# Nanobody substitutions against a Clostridium acyl carrier protein

Target, acyl carrier protein from Clostridium: MNGGNNMNELEKKYREVLAERLEIDATEIDMKKSFPYDYDIDSLDTVGIMMQLEREFTITLDKENVEKIANVEDLYNLLVNTIDANSSQEA

Starting nanobody, numbered sequentially along the chain: EVQLVESGGGLVQPGGSLRLSCAASGRDFRIDATGWFRQAPGKGRELVASIRWSDGRTYYPDSVEGRFTISRDNAKRMVYLQMNSLRAEDTAVYYCAATAVDSSGRWSLYWGQGTQVTVSS

Computed backbone of the complex, before any changes:
Amino acid sequence: MNGGNNMNELEKKYREVLAERLEIDATEIDMKKSFPYDYDIDSLDTVGIMMQLEREFTITLDKENVEKIANVEDLYNLLVNTIDANSSQEA
Amino acid sequence: EVQLVESGGGLVQPGGSLRLSCAASGRDFRIDATGWFRQAPGKGRELVASIRWSDGRTYYPDSVEGRFTISRDNAKRMVYLQMNSLRAEDTAVYYCAATAVDSSGRWSLYWGQGTQVTVSS
């Protein structure tokens, strides 16, 4: 059993993408914090992060609604839901 | 609607410099942020510089930091990317991008058509 693995390779890769942009350790990223207010990044930077995630995971994210992403967890949930939806449809 | 038109791309030798320009036109909009993305052959589009319109805060990824400088001229609605110490890996199509809010409060993302930068001996 994989009881010793720290969970979720998806979350790990997500945090690494954010860490590169935020220039902090991936483990210091707080999922409840806001991109513009807590991490002081602008909406185009958020689009850039989304495009990097699209590349890393070979998916398409809806960038026309980036202002509706309130915090780090919201973008992560969008990522997970998009990956899950693509896997189901390919079957 | 916002339209973005890039210029200034071209062929340059390694170590050279280029200055890209982006003109933003249209009416009834307020820019939130502007920036430059690039896309090399076979790769995804990546952000290489951004500037927040309200306070001028800039961002650069490590790959271009110290070599590229974004700037703006609010009166002319112009955004510039000064690229120095160019390397072969900087070869890409460079796109101007903007996020803006129209008079109804609607937020949108806009792209220019792209300008080719080629760094080659």

Every structure and binding outcome here comes from computation, with nothing measured in the lab.

## CDR2 and CDR3 around target residues 42 to 45

The first mutant changes Ser50 to Ile, replacing a CDR2 side chain that hydrogen bonds to the target's Asp42 and Asp45. Predicted binding is sharply reduced. Ile50 rests against the target's Leu44 and Asp45 but loses the hydrogen bonds, and its greasy bulk probably fits poorly beside the carboxylates.

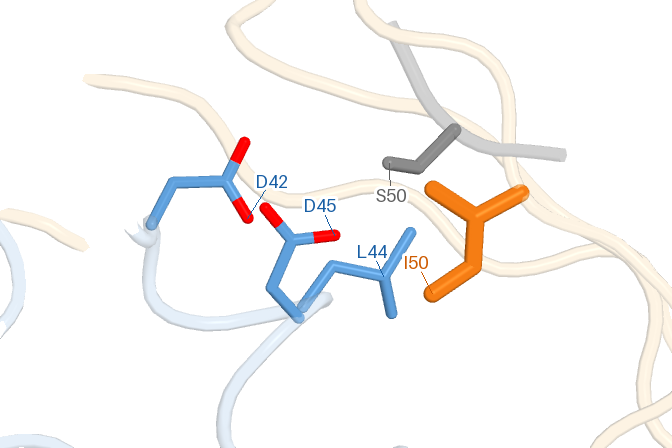
Ser50 to Ile beside target Asp42, Leu44 and Asp45, with the old side chain gray, the new one orange and target residues blue. Throughout, dashed lines are the polar contacts of just the one model drawn; the text follows the consensus of the predictions, so the two can differ.

Ser50 to Tyr puts a ring-mounted hydroxyl in place of the one bonded to those aspartates. This scores far below the starting design, which remains the baseline. No reliable binding pose emerges, suggesting there is too little room for a ring.

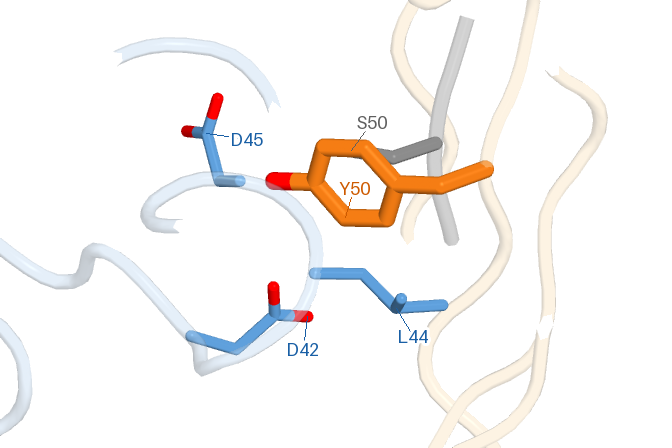
Ser50 to Tyr, with target Asp42, Leu44 and Asp45.

In CDR3, Thr99 hydrogen bonds to the target's Ser43 and packs against both it and Leu44. Changing Thr99 to Ser is predicted to diminish binding. The hydrogen bond survives but the packing goes, so the missing methyl group likely matters.

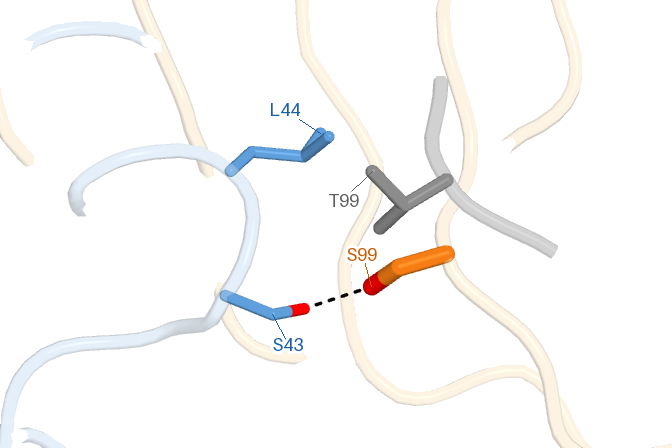
Thr99 to Ser, with target Ser43 and Leu44.

## CDR1 and CDR3 near target Ser43

Ala33 to Gln lengthens a CDR1 residue that touches only the target's Asp42. Predicted binding is improved, and this mutant becomes the baseline. Gln33 adds packing on target Leu44 and hydrogen bonds to the backbone of Ser43, Leu44 and Asp45 and to the Asp45 side chain. Its amide, both donor and acceptor, seems well matched to this polar helix end. The binder's Arg52 also gains a salt bridge to target Asp42.

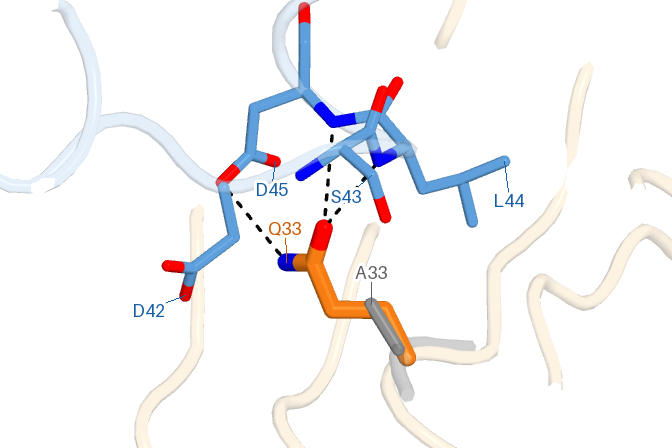
Ala33 to Gln, with target Asp42, Ser43, Leu44 and Asp45.

Next is Trp107 to Arg, removing a CDR3 ring that lies against the target's Ser43, Val66 and Glu67. The substitution is predicted to be beneficial and is carried forward. Arg107 only grazes target Ser43 and Glu67, so direct contacts don't explain the gain, though a positive charge may suit this acidic target.

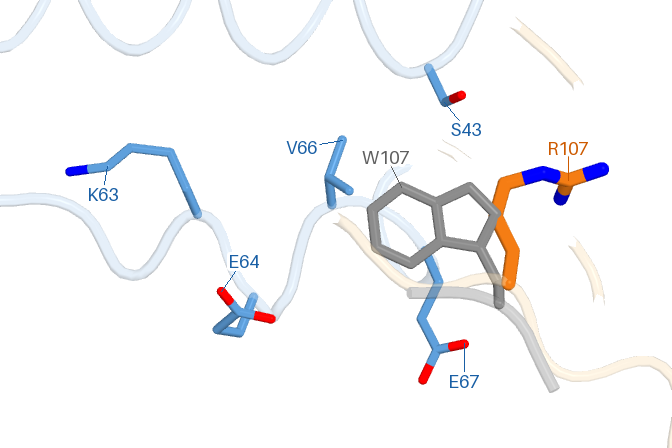
Trp107 to Arg, with target Ser43, Lys63, Val66 and Glu67.

Asp32 to Tyr replaces a CDR1 carboxylate that hydrogen bonds to the target's Ser43. Predicted binding is essentially unchanged, and the baseline keeps Asp32. Tyr32 finds no consistent partner, and the binder's Phe37 slips off target Leu44 and Gly48. The original hydrogen bond appears dispensable.

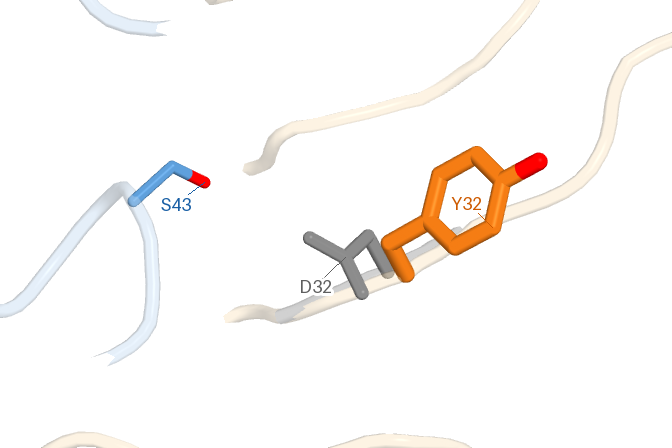
Asp32 to Tyr, with target Ser43.

## Around target Asp40, Arg21 and the Ser43 helix

One mutant pairs Arg57 to Ser with Arg107 to Pro. Arg57 in CDR2 forms a salt bridge with the target's Asp40, while Arg107 just brushes Ser43 and Glu67. The pair scores far below the baseline, with no dependable pose. Lost positive charge or a proline-distorted loop could be responsible, and the effects can't be separated.

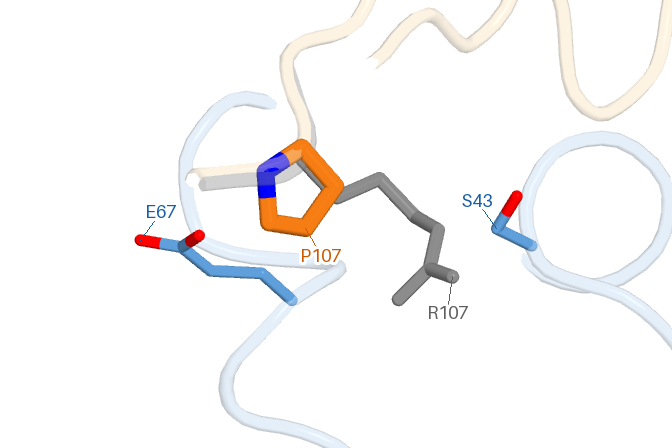
Arg107 to Pro, overlaid on the baseline pose, with target Ser43 and Glu67.

Tyr59 to Arg swaps out a CDR2 ring that packs against the target's Arg21. This is predicted to be deleterious. Arg59 gains a salt bridge to target Asp45, a hydrogen bond to the Asp40 backbone and contact with Ile41, but leaves Arg21. The new contacts apparently don't compensate for putting a positive charge where a ring met an arginine.

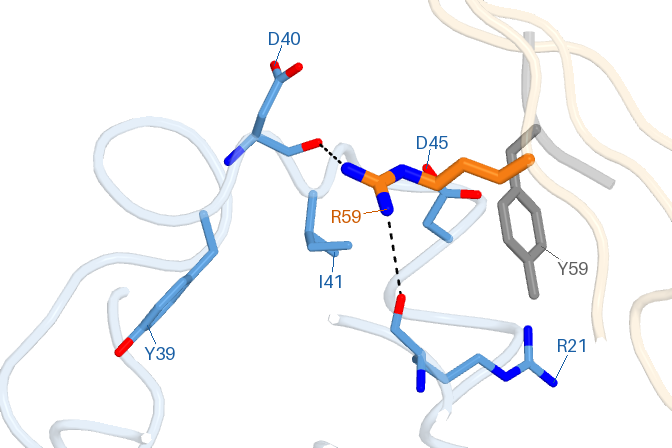
Tyr59 to Arg, with target Arg21, Asp40, Ile41 and Asp45.

Tyr59 to Trp is combined with Leu109 to Glu, altering both the ring on target Arg21 and a CDR3 leucine that touches target Val47 and Lys63. Predicted binding drops steeply. Trp59 still meets Arg21, but Glu109 makes only glancing contact, the pose shifts, and the binder's Asp32 and Thr99 lose their hydrogen bonds to target Ser43. A carboxylate beside Val47 is a plausible culprit, although neither substitution is tested alone.

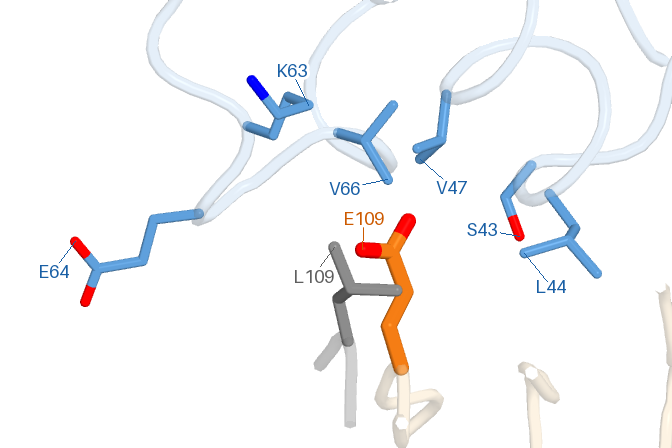
Leu109 to Glu, with target Val47, Lys63, Val66 and nearby residues.

Gln33 to Leu comes with Tyr59 to Val. In the baseline, Gln33 hydrogen bonds to the target's Leu44 backbone and Asp45, and Tyr59 leans on Arg21. The combination is predicted to diminish binding greatly. Leu33 packs along target residues 42 to 44 without hydrogen bonding, and Val59 no longer reaches Arg21. Either loss could contribute.

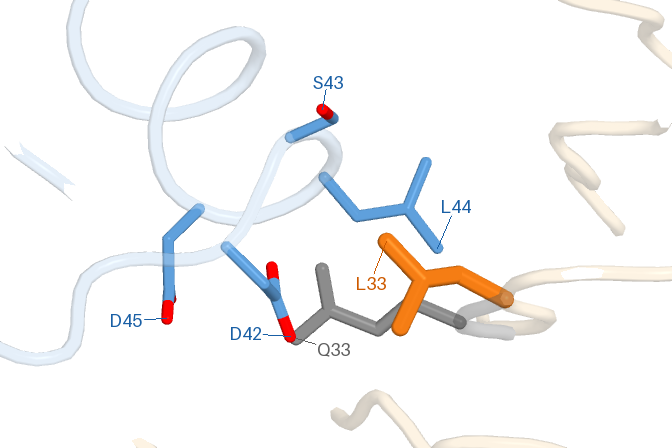
Gln33 to Leu, with target Asp42, Ser43, Leu44 and Asp45.

## The loops facing target Asp40, Asp42 and Glu67

Asp32 to Tyr returns, now with Val101 to Tyr. Asp32 hydrogen bonds to the target's Ser43, and Val101 in CDR3 has no stable target contact. This mutant scores above the baseline and replaces it. Tyr32 now packs against and hydrogen bonds to target Asp42, Gln33 gains a bond to Ser43, and Arg107 forms a salt bridge with Glu67. Since Tyr32 alone is neutral, Tyr101 appears to make the difference in this pairing. It has no stable target contact either, so it may act through loop shape.

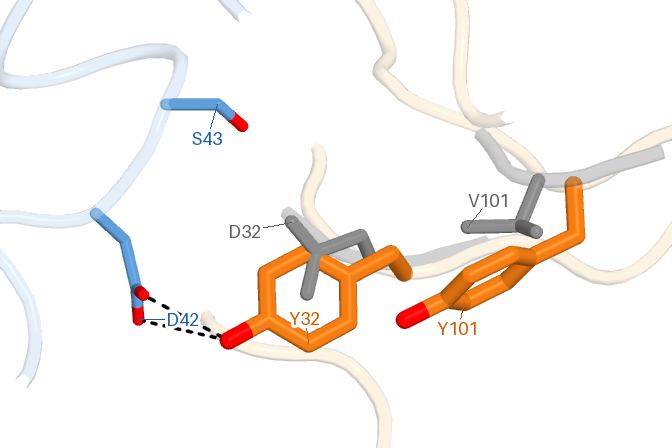
Asp32 to Tyr and Val101 to Tyr, with target Asp42 and Ser43.

Arg107 to Glu reverses the charge that pairs with the target's Glu67. Predicted binding is reduced. Glu107 hydrogen bonds to target Ser43 but sits close to the negative Asp42, while the binder's Tyr32 and Gln33 rearrange their hydrogen bonds. Trading attraction for repulsion is the likely cost.

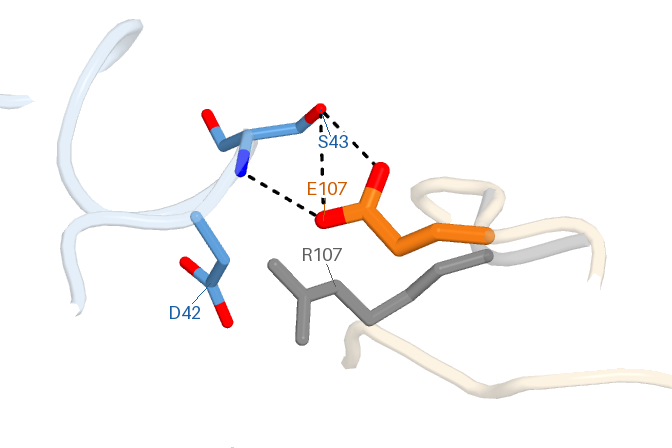
Arg107 to Glu, with the old binder overlaid on the new pose, beside target Asp42 and Ser43.

Arg57 to Lys alters the residue that packs against and pairs with the target's Asp40. The substitution is predicted to be neutral, and Arg57 stays. Lys57 keeps both interactions and adds a hydrogen bond to the Asp40 backbone, suggesting that either long, positive side chain will serve.

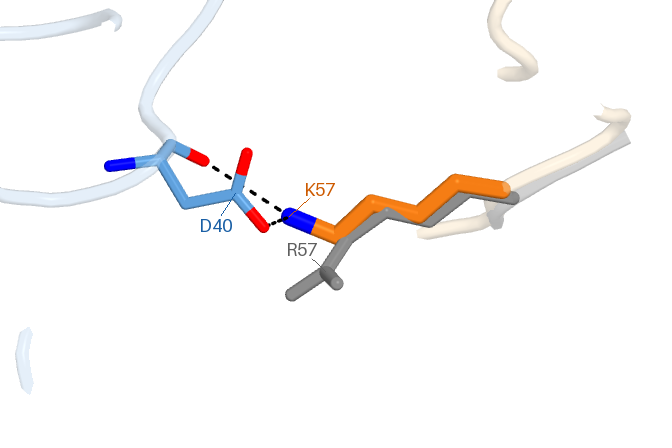
Arg57 to Lys, with target Asp40.

## Around target Leu44, Asp45 and Arg21

Gly35 to Tyr is made together with Thr99 to Gly. Gly35 in CDR1 scarcely contacts the target's Leu44, whereas Thr99 packs on it and hydrogen bonds to Ser43. The mutant scores far below the baseline and has no convincing pose. The ring may crowd Leu44, glycine may leave it unsupported, or both.

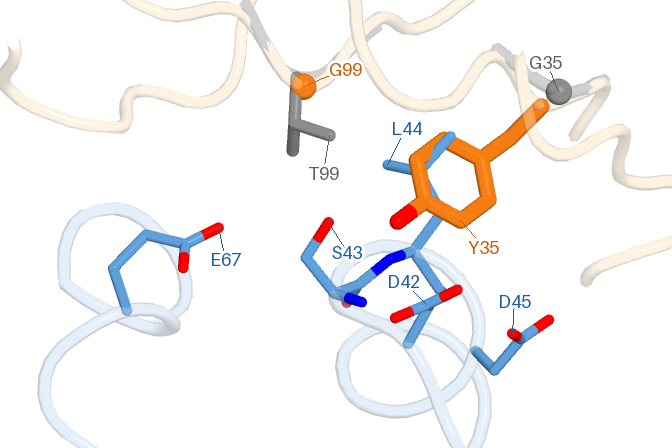
Thr99 to Gly and Gly35 to Tyr, overlaid on the baseline pose, with target residues 42 to 45 and Glu67.

Ser50 to Asn offers another polar group where serine now hydrogen bonds to target Asp45 alone. This is predicted to be strongly deleterious. Asn50 keeps that bond, but the binder's Tyr32 loses its bond to target Asp42, and Gln33 its bonds to Ser43. Taken with Ile and Tyr, this suggests position 50 has little room for anything larger than serine.

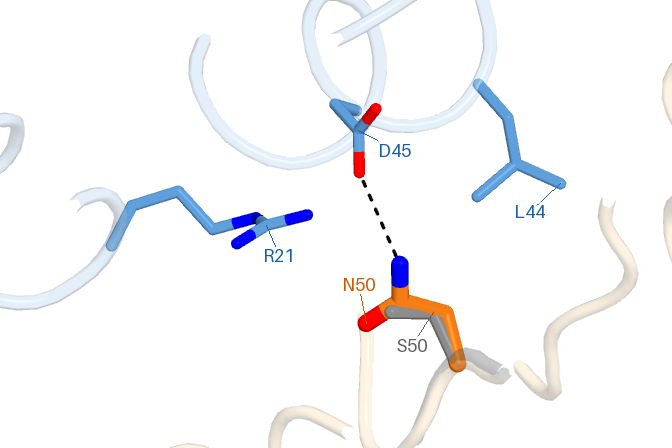
Ser50 to Asn, with the old binder overlaid on the new pose, beside target Arg21, Leu44 and Asp45.

Thr34 to Asp accompanies Tyr59 to Gln. Thr34 in CDR1 lightly touches the target's Leu44, and Tyr59 packs on Arg21. Together they are predicted to diminish binding. Asp34 remains marginal to the interface, while Gln59 hydrogen bonds to target Arg21 and the Asp40 backbone. Lost ring packing or the added negative charge could explain the decline.

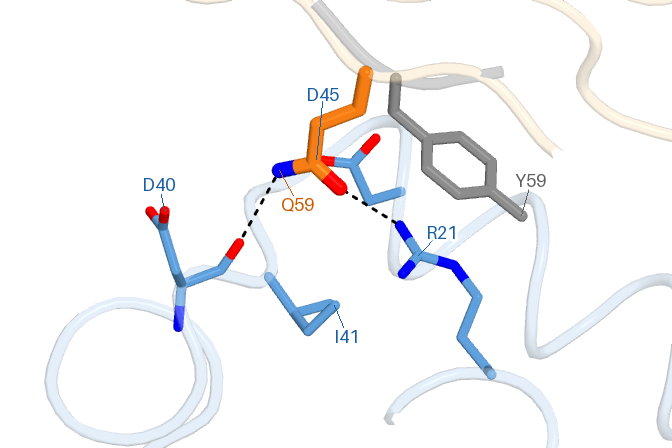
Tyr59 to Gln, with target Arg21, Asp40, Ile41 and Asp45.

Tyr59 to His and Thr99 to Val change the ring on target Arg21 and the threonine that contacts target Ser43 and Leu44. Predicted binding is about the same, so the baseline stands. His59 packs on and hydrogen bonds to Arg21, and Val99 keeps the Leu44 packing while losing the Ser43 bond. Given the serine result, branched shape may matter more than the hydroxyl at 99, though His59 could be masking a cost.

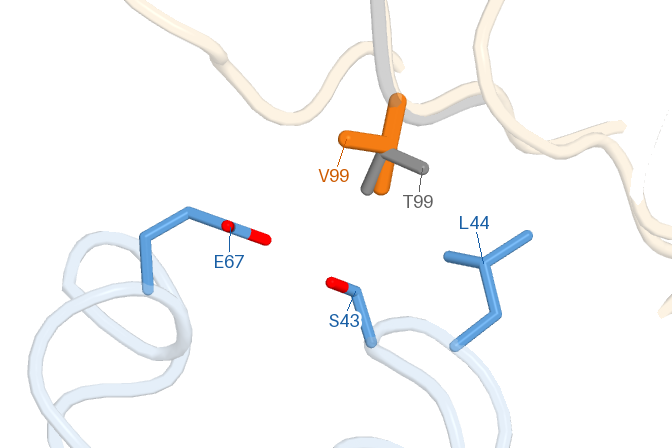
Thr99 to Val, with target Ser43, Leu44 and Glu67.

## What this target wants from a binder

The best design carries Tyr32, Gln33, Tyr101 and Arg107, and scores far above the start, with a confidently predicted interface.

Its sequence: EVQLVESGGGLVQPGGSLRLSCAASGRDFRIYQTGWFRQAPGKGRELVASIRWSDGRTYYPDSVEGRFTISRDNAKRMVYLQMNSLRAEDTAVYYCAATAYDSSGRRSLYWGQGTQVTVSS

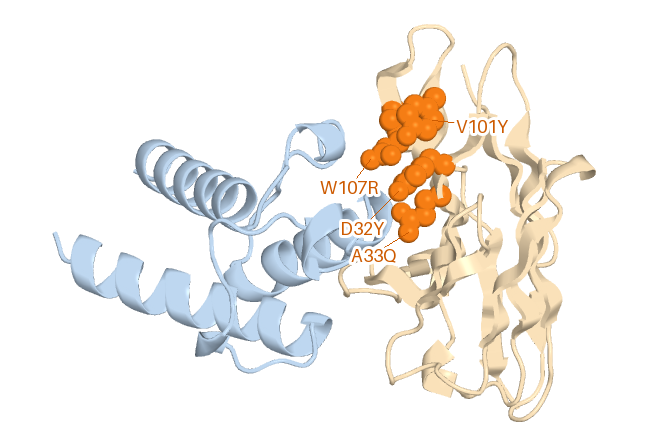
The final complex, with the target pale blue, the binder pale orange and side chains that differ from the start as orange spheres.

The predictions favor polar side chains that fit closely around target residues 42 to 45: glutamine at binder position 33, a small serine at 50, and tyrosine at 32 when accompanied by Tyr101. The target's acidic residues favor positive partners, with Arg or Lys at 57 for Asp40 and Arg107 for Glu67. The binder's Arg52, never varied, pairs with both Asp40 and Asp42.

Packing supplies the rest. The predictions favor a branched residue at binder position 99 against target Leu44, and a ring at 59 against Arg21, with tyrosine best supported. The binder's Phe37, Arg45, Ala97 and Trp111 cover the hydrophobic patch of target Leu44, Val47 and Met51, though none is tested by substitution.

The predictions argue against enlarging Ser50, trimming Thr99, or placing Glu at 107 or Arg at 59. Leu33, Asp34, Tyr35, Ser57, Pro107 and Glu109 are also suspect, but only from paired substitutions. Extra hydrogen bonds or salt bridges don't reliably improve predicted binding when they displace existing packing.